Substitutions in a minibinder against a DUF3768 domain-containing protein

The target is a DUF3768 domain-containing protein from Alphaproteobacteria: MDARSKEHVARIRELNDAFRRSFAGGMVLTTCGVEGLPEMVKAKALQLVAAFDQFDVGNDPRGEHDFGSFELCNRTFFWKIDYYDERCEFGSADPSDPRQTTRVLTLMLASEY

The starting binder has 71 residues: GIVSYEFLDYLEEYEVPDLLRKILKNYAKKGWKLKVRYIPLGGNPVAYFILEDKKGFKMSVIILAEDVKPR

Predicted starting complex, target first:
């Protein structure tokens, strides 16, 4: 892994963190299982996504900060960020470039993953 | 509160980011229904686009409220 690859991953991580913390610059999706929960639980789950910081080599081996899990109300939630092109037809050719990348964060129950 | 829309009526009244517009049109073709709700989320207002099929299955798309513009 050369220095440009590490710099590339760091840029992707920075963009993912910025999007996750603010919901700006992308879209946030919730699945059917999450939508079946009470409104207060859904709101708290979204807040926990934005505040998530428990990354380590076991759950984030590439360092992109593109996936996480947390417990809330005796349920396990997963969230993940996917990188699409600007038309959302294919994967992004370069996730480090926000001009050609649309980020979509999906919040789901572990049972739906 | 929650307002129920037909997708075409919403898209005639509001401009949304191109990606969301494409998603809304796609789900309209599948026969899904749209409800839109504006809520504060940690102090940052969001537009909550609730999509529901005939069987009651739901999913939502959430964007910043400021990214929705009236036409």
């Amino acid at each position: 892994m050369d220095a440009r690859s590490k710099e590339h991953v760091a840029r992707i991580r920075e963009l993912n963190d910025a999007f996750r913390r603010s919901f700006a610059g992308g879209m946030v999706l919730t699945t059917c299982g999450v939508e079946g929960l009470p409104e207060m639980v859904k709101a708290k789950a979204l807040q926990l996504v934005a505040a998530f910081d428990q990354f380590d080599v076991g759950n984030d081996p590439r360092g992109e900060h593109d996936f996480g899990s947390f417990e809330l109300c005796n349920r396990t939630f997963f969230w993940k960020i996917d990188y699409y092109d600007e038309r959302c037809e294919f994967g992004s050719a370069d996730p480090s470039d926000p001009r050609q990348t649309t980020r979509v964060l999906t919040l789901m129950l572990a049972s739906e993953y | 509160g929650i307002v129920s829309y037909e997708f075409l009526d919403y898209l005639e009244e509001y401009e949304v980011p191109d990606l969301l517009r494409k998603i809304l049109k796609n789900y309209a073709k599948k026969g899904w229904k749209l409800k839109v709700r504006y809520i504060p989320l940690g102090g940052n207002p969001v537009a909550y686009f609730i999509l529901e099929d005939k069987k009651g299955f739901k999913m939502s798309v959430i964007i910043l409220a400021e990214d929705v513009k009236p036409r």

The site centers on a target strand running from Met27 to Thr30. The binder's third strand lies alongside it and the loop that follows, with backbone hydrogen bonds from binder Ile62, Ser60 and Lys58 to target Val28, Thr30 and Cys32, respectively. Nonpolar binder side chains cover target Phe23, Met27, Leu29 and Leu46, while the acidic Glu35 and Glu39 of the target find polar partners. All structures and outcomes here are computed predictions, not laboratory measurements. Each design is made from the current lead, initially the starting binder, and compared with it.

1. Were the binder to take on Y48F and I62M, the predicted result would be a loss of binding. In the current lead, Tyr48 on the second strand hydrogen-bonds to target Glu35, and Ile62 on the third rests against target Val28 and Leu46. Phenylalanine lacks the hydroxyl, and methionine replaces a branched, strand-favoring side chain with a flexible one. The variant cannot be placed reliably on the target, and the two effects cannot be separated. Neither substitution is kept.

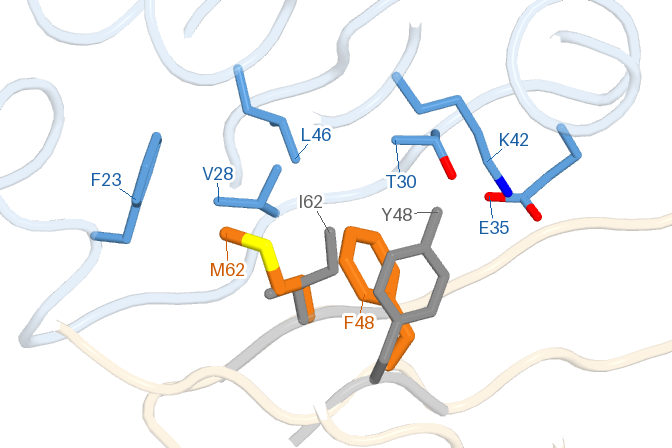
Y48F and I62M are shown near target Val28, Glu35 and Leu46, with old side chains in gray, new ones in orange and target residues in blue. Dashes in these pictures mark polar contacts in a single prediction; the text counts only contacts that most of the models share.

2. The predicted binding outcome for S60Q, compared with the current lead, is a large loss. Binder Ser60 sits within the strand pairing, its backbone bonded to target Thr30 and its hydroxyl to Glu35. With glutamine there, no dependable arrangement of the complex emerges. Glutamine can also form hydrogen bonds, so the likely difficulty is its length in a place where the chains run close together. Serine stays.

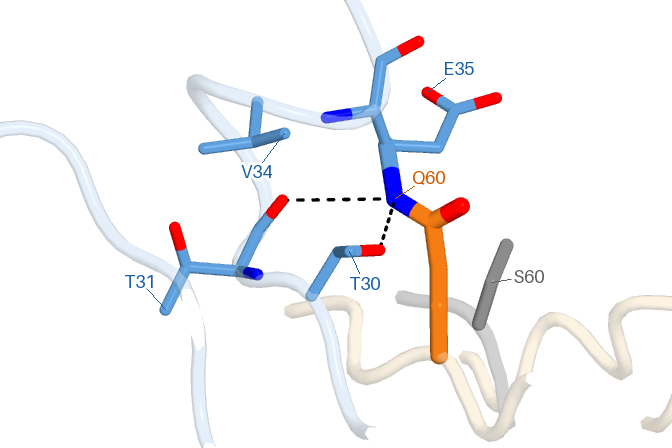
S60Q is shown with target Thr30, Thr31, Val34 and Glu35.

3. The pair S60K and I63K signals a possible large loss of predicted affinity. Both residues lie on the binder's third strand, where Ser60 bonds to target Thr30 and Glu35 and Ile63 touches Met27. The variant's position on the target is uncertain. Lysine may be too long for position 60 despite the nearby acid, and at 63 it brings charge to a nonpolar contact. Either could be responsible, and both are discarded.

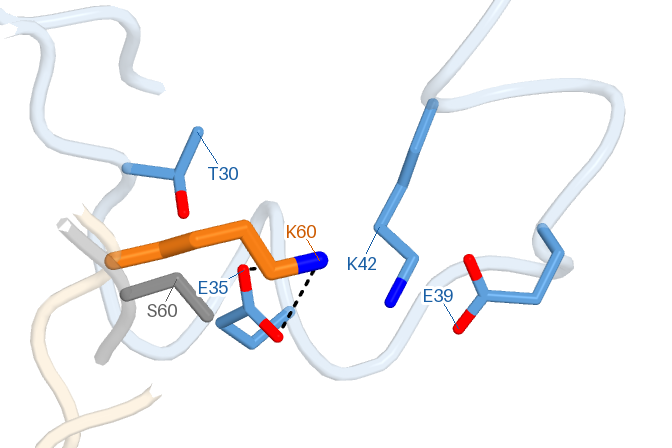
S60K is shown with target Thr30, Glu35, Glu39 and Lys42.

4. The net result of L8S and V61I is essentially unchanged predicted binding. Position 8, in the binder's first helix, has no lasting contact with the target as leucine or serine. On the third strand, Ile61 meets target Met27 and Leu29 just as Val61 does. Both side chains are branched and nonpolar, and the site appears to accept the extra carbon without rewarding it. The current lead stands.

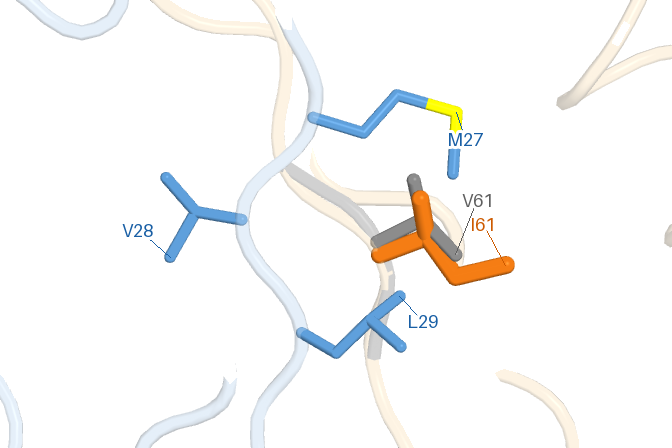
V61I is shown beside target Met27, Val28 and Leu29.

5. Were the binder to adopt L64Y, a large loss of binding would be expected. Leu64, on the third strand, lies against target Phe23 and Ala24, whereas the tyrosine variant yields no trustworthy model of the complex. A plausible reading is that this target loop accommodates an aliphatic side chain more readily than a longer, rigid ring with a polar tip. Leucine is retained.

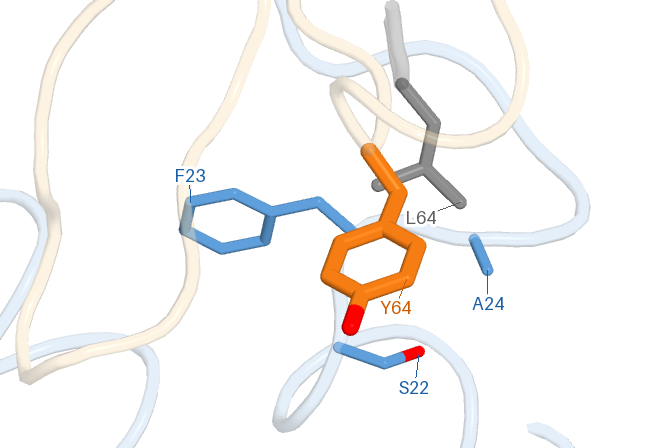
L64Y is shown with target Ser22, Phe23 and Ala24.

6. For G42L, the computed binding outcome relative to the current lead is a large gain. Gly42, in a binder loop, only grazes target Gln47. Leucine makes fuller contact with Gln47 and reaches Phe23 and Ala50, probably burying nonpolar surface that glycine leaves uncovered. Elsewhere, binder Lys22 gains a hydrogen bond to the backbone of target Arg87. This design becomes the current lead.

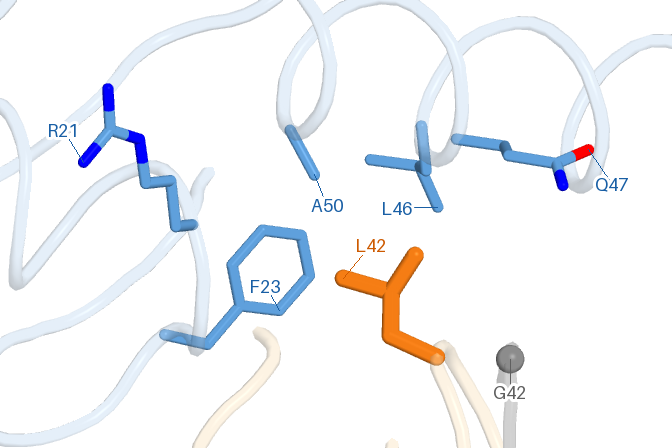
G42L is shown among target Phe23, Leu46, Gln47 and Ala50.

7. The indication for R37K is that predicted affinity may be unaffected. Arg37, on the binder's first strand, forms a salt bridge with target Glu39, and lysine forms one too. Keeping the positive charge seems enough to keep the interaction, with no special need for arginine's guanidinium group. The substitution is not carried forward.

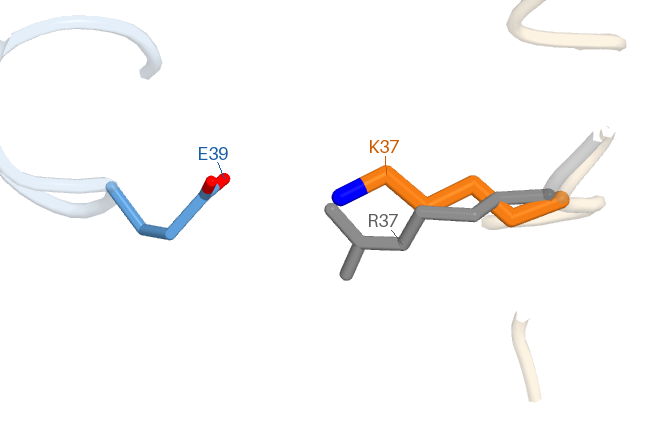
R37K is shown with target Glu39.

8. The overall prediction for Y48Q is improved binding. Tyr48, on the binder's second strand, leans on target Glu35 and hydrogen-bonds to it, while glutamine scarcely reaches it. Binder Asn44 gains a hydrogen bond to the backbone of target Ser22, but binder Lys58 loses its backbone bond to target Cys32, and binder Ile62 loses contact with target Leu46. These contacts do not readily explain the gain, though a smaller side chain may let the interface settle differently. Y48Q joins G42L in the current lead.

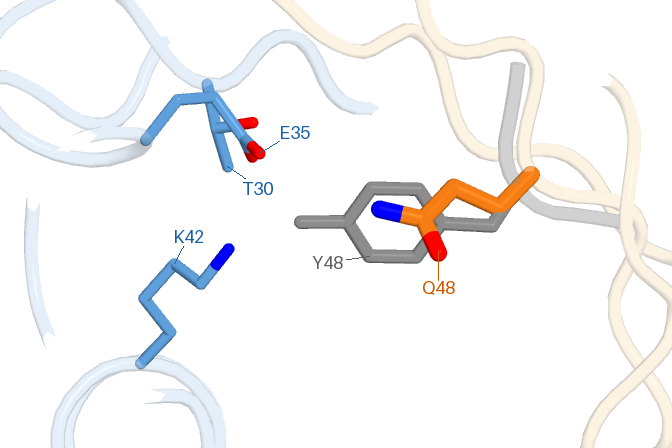
Y48Q is shown with target Thr30, Glu35 and Lys42.

9. If the binder took on V46F and F57K, the modelled result would be an improvement in binding. Position 46 on the second strand still meets target Phe23, and position 57 on the third still meets Cys32. Binder Leu42 trades target Gln47 for Ser22, and the hydroxyl of binder Ser60 gains a bond to target Thr30. Meanwhile, binder Asn44 loses its bond to target Ser22, and binder Leu64 parts from target Phe23. An aromatic ring at 46 may cover Phe23 better, and lysine may suit a partly exposed position at 57, but neither can be credited alone. Both enter the current lead.

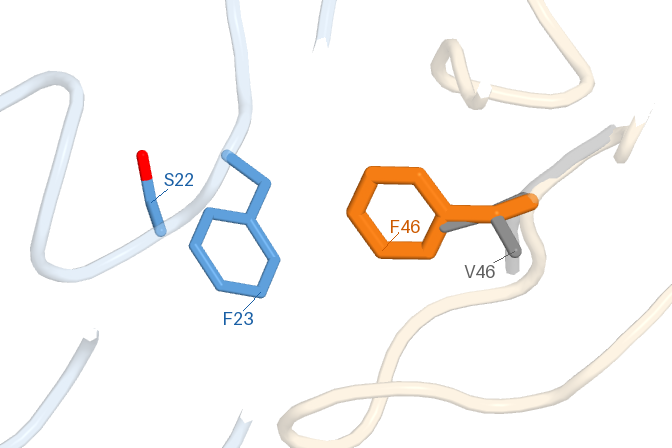
V46F is shown beside target Ser22 and Phe23.

10. Set against this current lead, the predicted binding outcome for R37K is neutral. This time the salt bridge from the binder's first strand to target Glu39 dwindles to a marginal contact, and the hydroxyl of binder Ser60 loses its bond to target Thr30. Since the design fares about the same, neither interaction appears decisive. Arg37 remains.

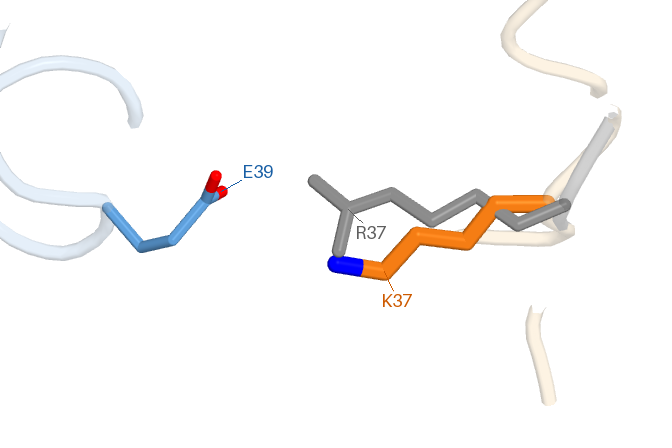
R37K is shown near the side chain of target Glu39.

11. Together, K22R and F46M point to little or no change in computed affinity. Arg22, in the binder's second helix, preserves lysine's hydrogen bond to the backbone of target Arg87. Met46 preserves the second strand's contact with target Phe23, suggesting that a sizable nonpolar group can serve there without being aromatic. Binder Asn44 regains its bond to target Ser22, while the Ser60 side chain loses its bond to target Thr30. The current lead is unchanged.

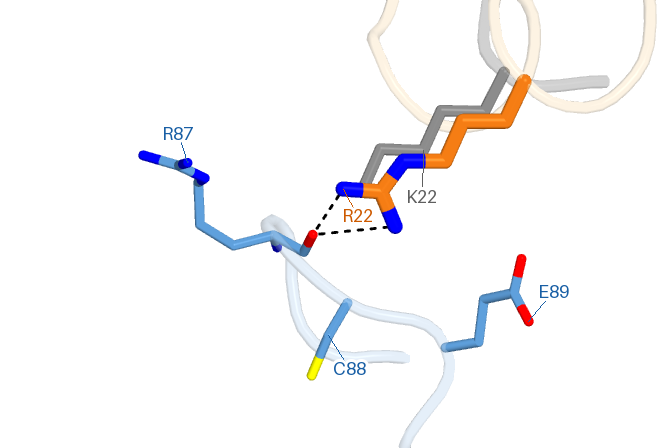
K22R is shown with target Arg87, Cys88 and Glu89.

12. On balance, L42W leaves predicted binding unaffected. Tryptophan in this binder loop touches target Ser22, Phe23 and Ala50, as leucine does, while neighboring binder Leu41 loses contact with target Leu46. The patch seems open enough for a large ring, but any added burial may be offset by the lost contact next door. Leu42 is kept.

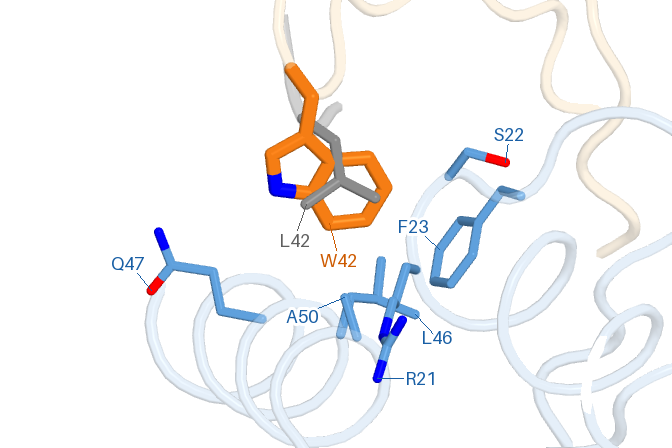
L42W is shown among target Ser22, Phe23, Leu46 and Ala50.

13. Were L41P and K57G introduced, the predicted result would be a large loss of binding. Leu41, on the binder's first strand, rests on target Leu46, whereas proline only brushes Gln47. On the third strand, glycine retains little of the contact between Lys57 and target Cys32. Binder Leu19 also loses target Tyr84, and the Ser60 hydroxyl loses target Thr30. Proline lacks a backbone NH and glycine is very flexible, so either could unsettle the sheet as well as reduce contact. Both are dropped.

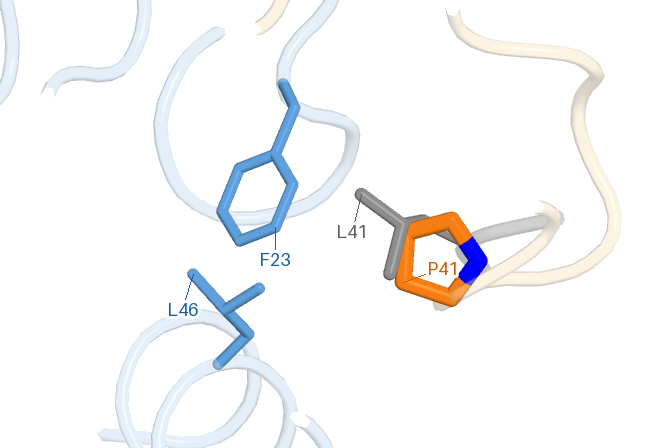
L41P is shown with target Phe23 and Leu46.

14. With the current lead as the reference, the expected binding outcome for E15K and P70K is neither gain nor loss. Both positions lie in binder loops and make no persistent contact with the target before or after, which probably explains the tolerance for added positive charge. The bond from the binder's Ser60 hydroxyl to target Thr30 disappears even here, suggesting that it is marginal. Neither substitution is adopted.

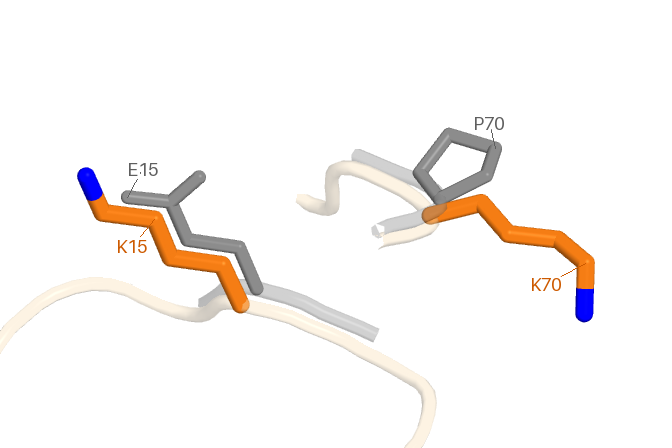
E15K and P70K are shown, with no target residue close enough to be drawn.

15. For L19N with F46E, the prediction signals a possible large affinity loss. Leu19, in the binder's second helix, nestles among target Met27, Tyr84, Cys88 and Thr102. Asparagine keeps Cys88 and Thr102, and hydrogen-bonds to the latter, but gives up Met27 and Tyr84. On the second strand, Glu46 hardly meets target Phe23. New contacts, from binder Leu20 to target Met27 and from binder Leu41 to target Ala43 and Gln47, do not compensate. Both substitutions put polar groups at nonpolar surfaces, a likely cost whose division between them is unknown. Neither is kept.

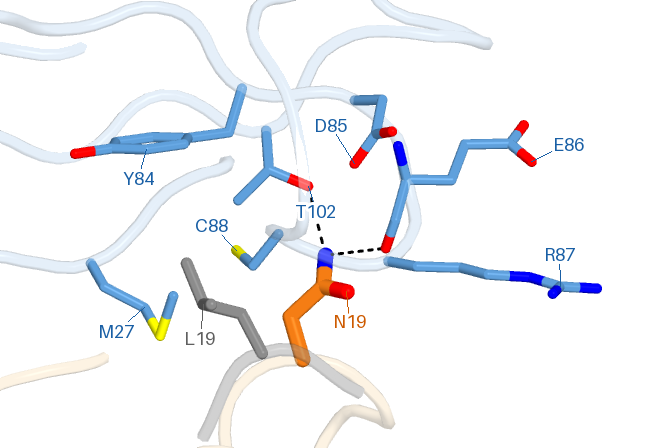
L19N is shown among target Met27, Tyr84, Cys88 and Thr102.

16. The net effect of Q48Y is poorer predicted binding. Returning tyrosine to the binder's second strand restores its hydrogen bond to target Glu35, and binder Ile62 gains contact with target Val28, while the Ser60 hydroxyl loses target Thr30. That bond also vanishes in neutral designs, so the contacts leave the decline unexplained. The result agrees with design 8 and shows that a restored hydrogen bond need not improve a design. Gln48 stays.

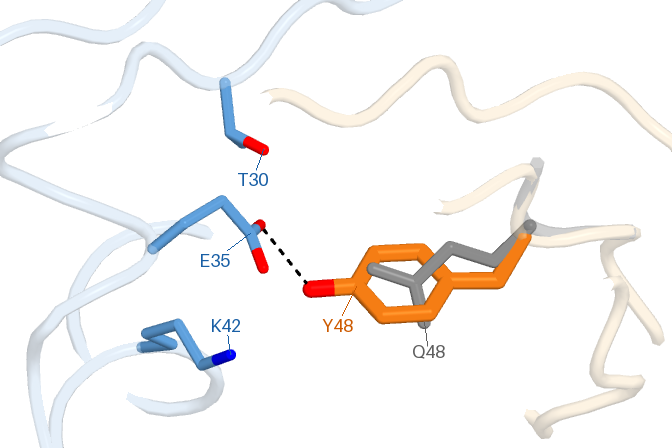
Q48Y is shown with target Thr30, Glu35 and Lys42.

17. Were the binder to take on K22R alone, no appreciable change in binding would be predicted. From the second helix, either basic side chain donates a hydrogen bond to the backbone of target Arg87, and the binder's Ser60 hydroxyl again releases target Thr30. This supports the inference that F46M is also roughly neutral in design 11. Lys22 is retained.

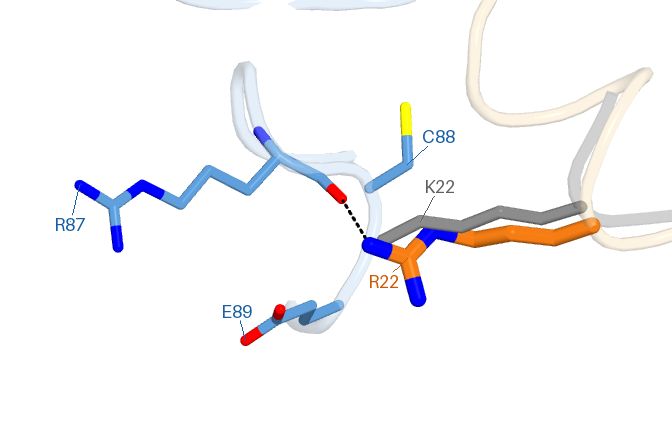
K22R is shown beside target Arg87, Cys88 and Glu89.

The best design overall is design 9, which carries G42L, V46F, Y48Q and F57K. Its interface is modelled with confidence, and it is predicted to bind far better than the starting binder.

Its sequence is: GIVSYEFLDYLEEYEVPDLLRKILKNYAKKGWKLKVRYIPLLGNPFAQFILEDKKGKKMSVIILAEDVKPR

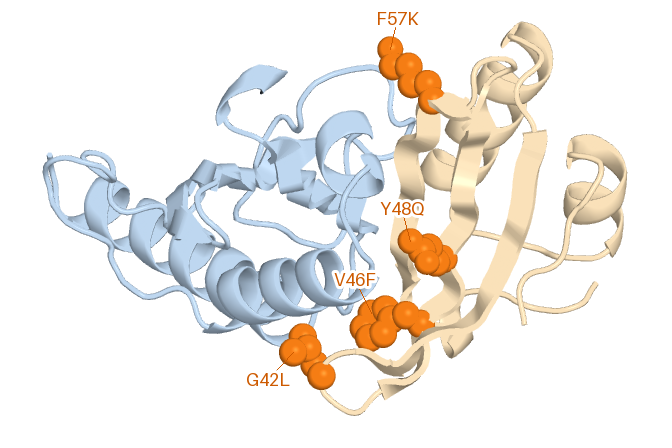
The final complex is shown with the target in pale blue, the binder in pale orange and the side chains that differ from the start as orange spheres.

The predictions favor a binder that pairs a strand with target Val28 and Thr30, through the backbones of binder positions 62 and 60. Position 60 appears to need a small side chain, with serine also bonding to target Glu35. Around this pairing, nonpolar binder residues at 59, 61 and 63 cover target Met27 and Leu29, and valine or isoleucine serves at 61. Binder Leu19 extends the cover toward target Tyr84 and Cys88.

They also favor nonpolar side chains around target Phe23, Leu46 and Ala50. The clearest gain comes from leucine at binder position 42, where tryptophan does about as well. Leucine at 41 and phenylalanine or methionine at 46 complete this patch. Among the binder's polar positions, glutamine is preferred to tyrosine at 48, lysine and arginine are interchangeable at 22 and 37, and lysine at 57 is supported only as part of a pair.

The predictions argue against long side chains at binder position 60 and tyrosine in place of Leu64. On the less direct evidence of paired substitutions, they also discourage polar or charged residues at 19, 46 and 63, and proline at 41 or glycine at 57, where the binder's strands meet the target.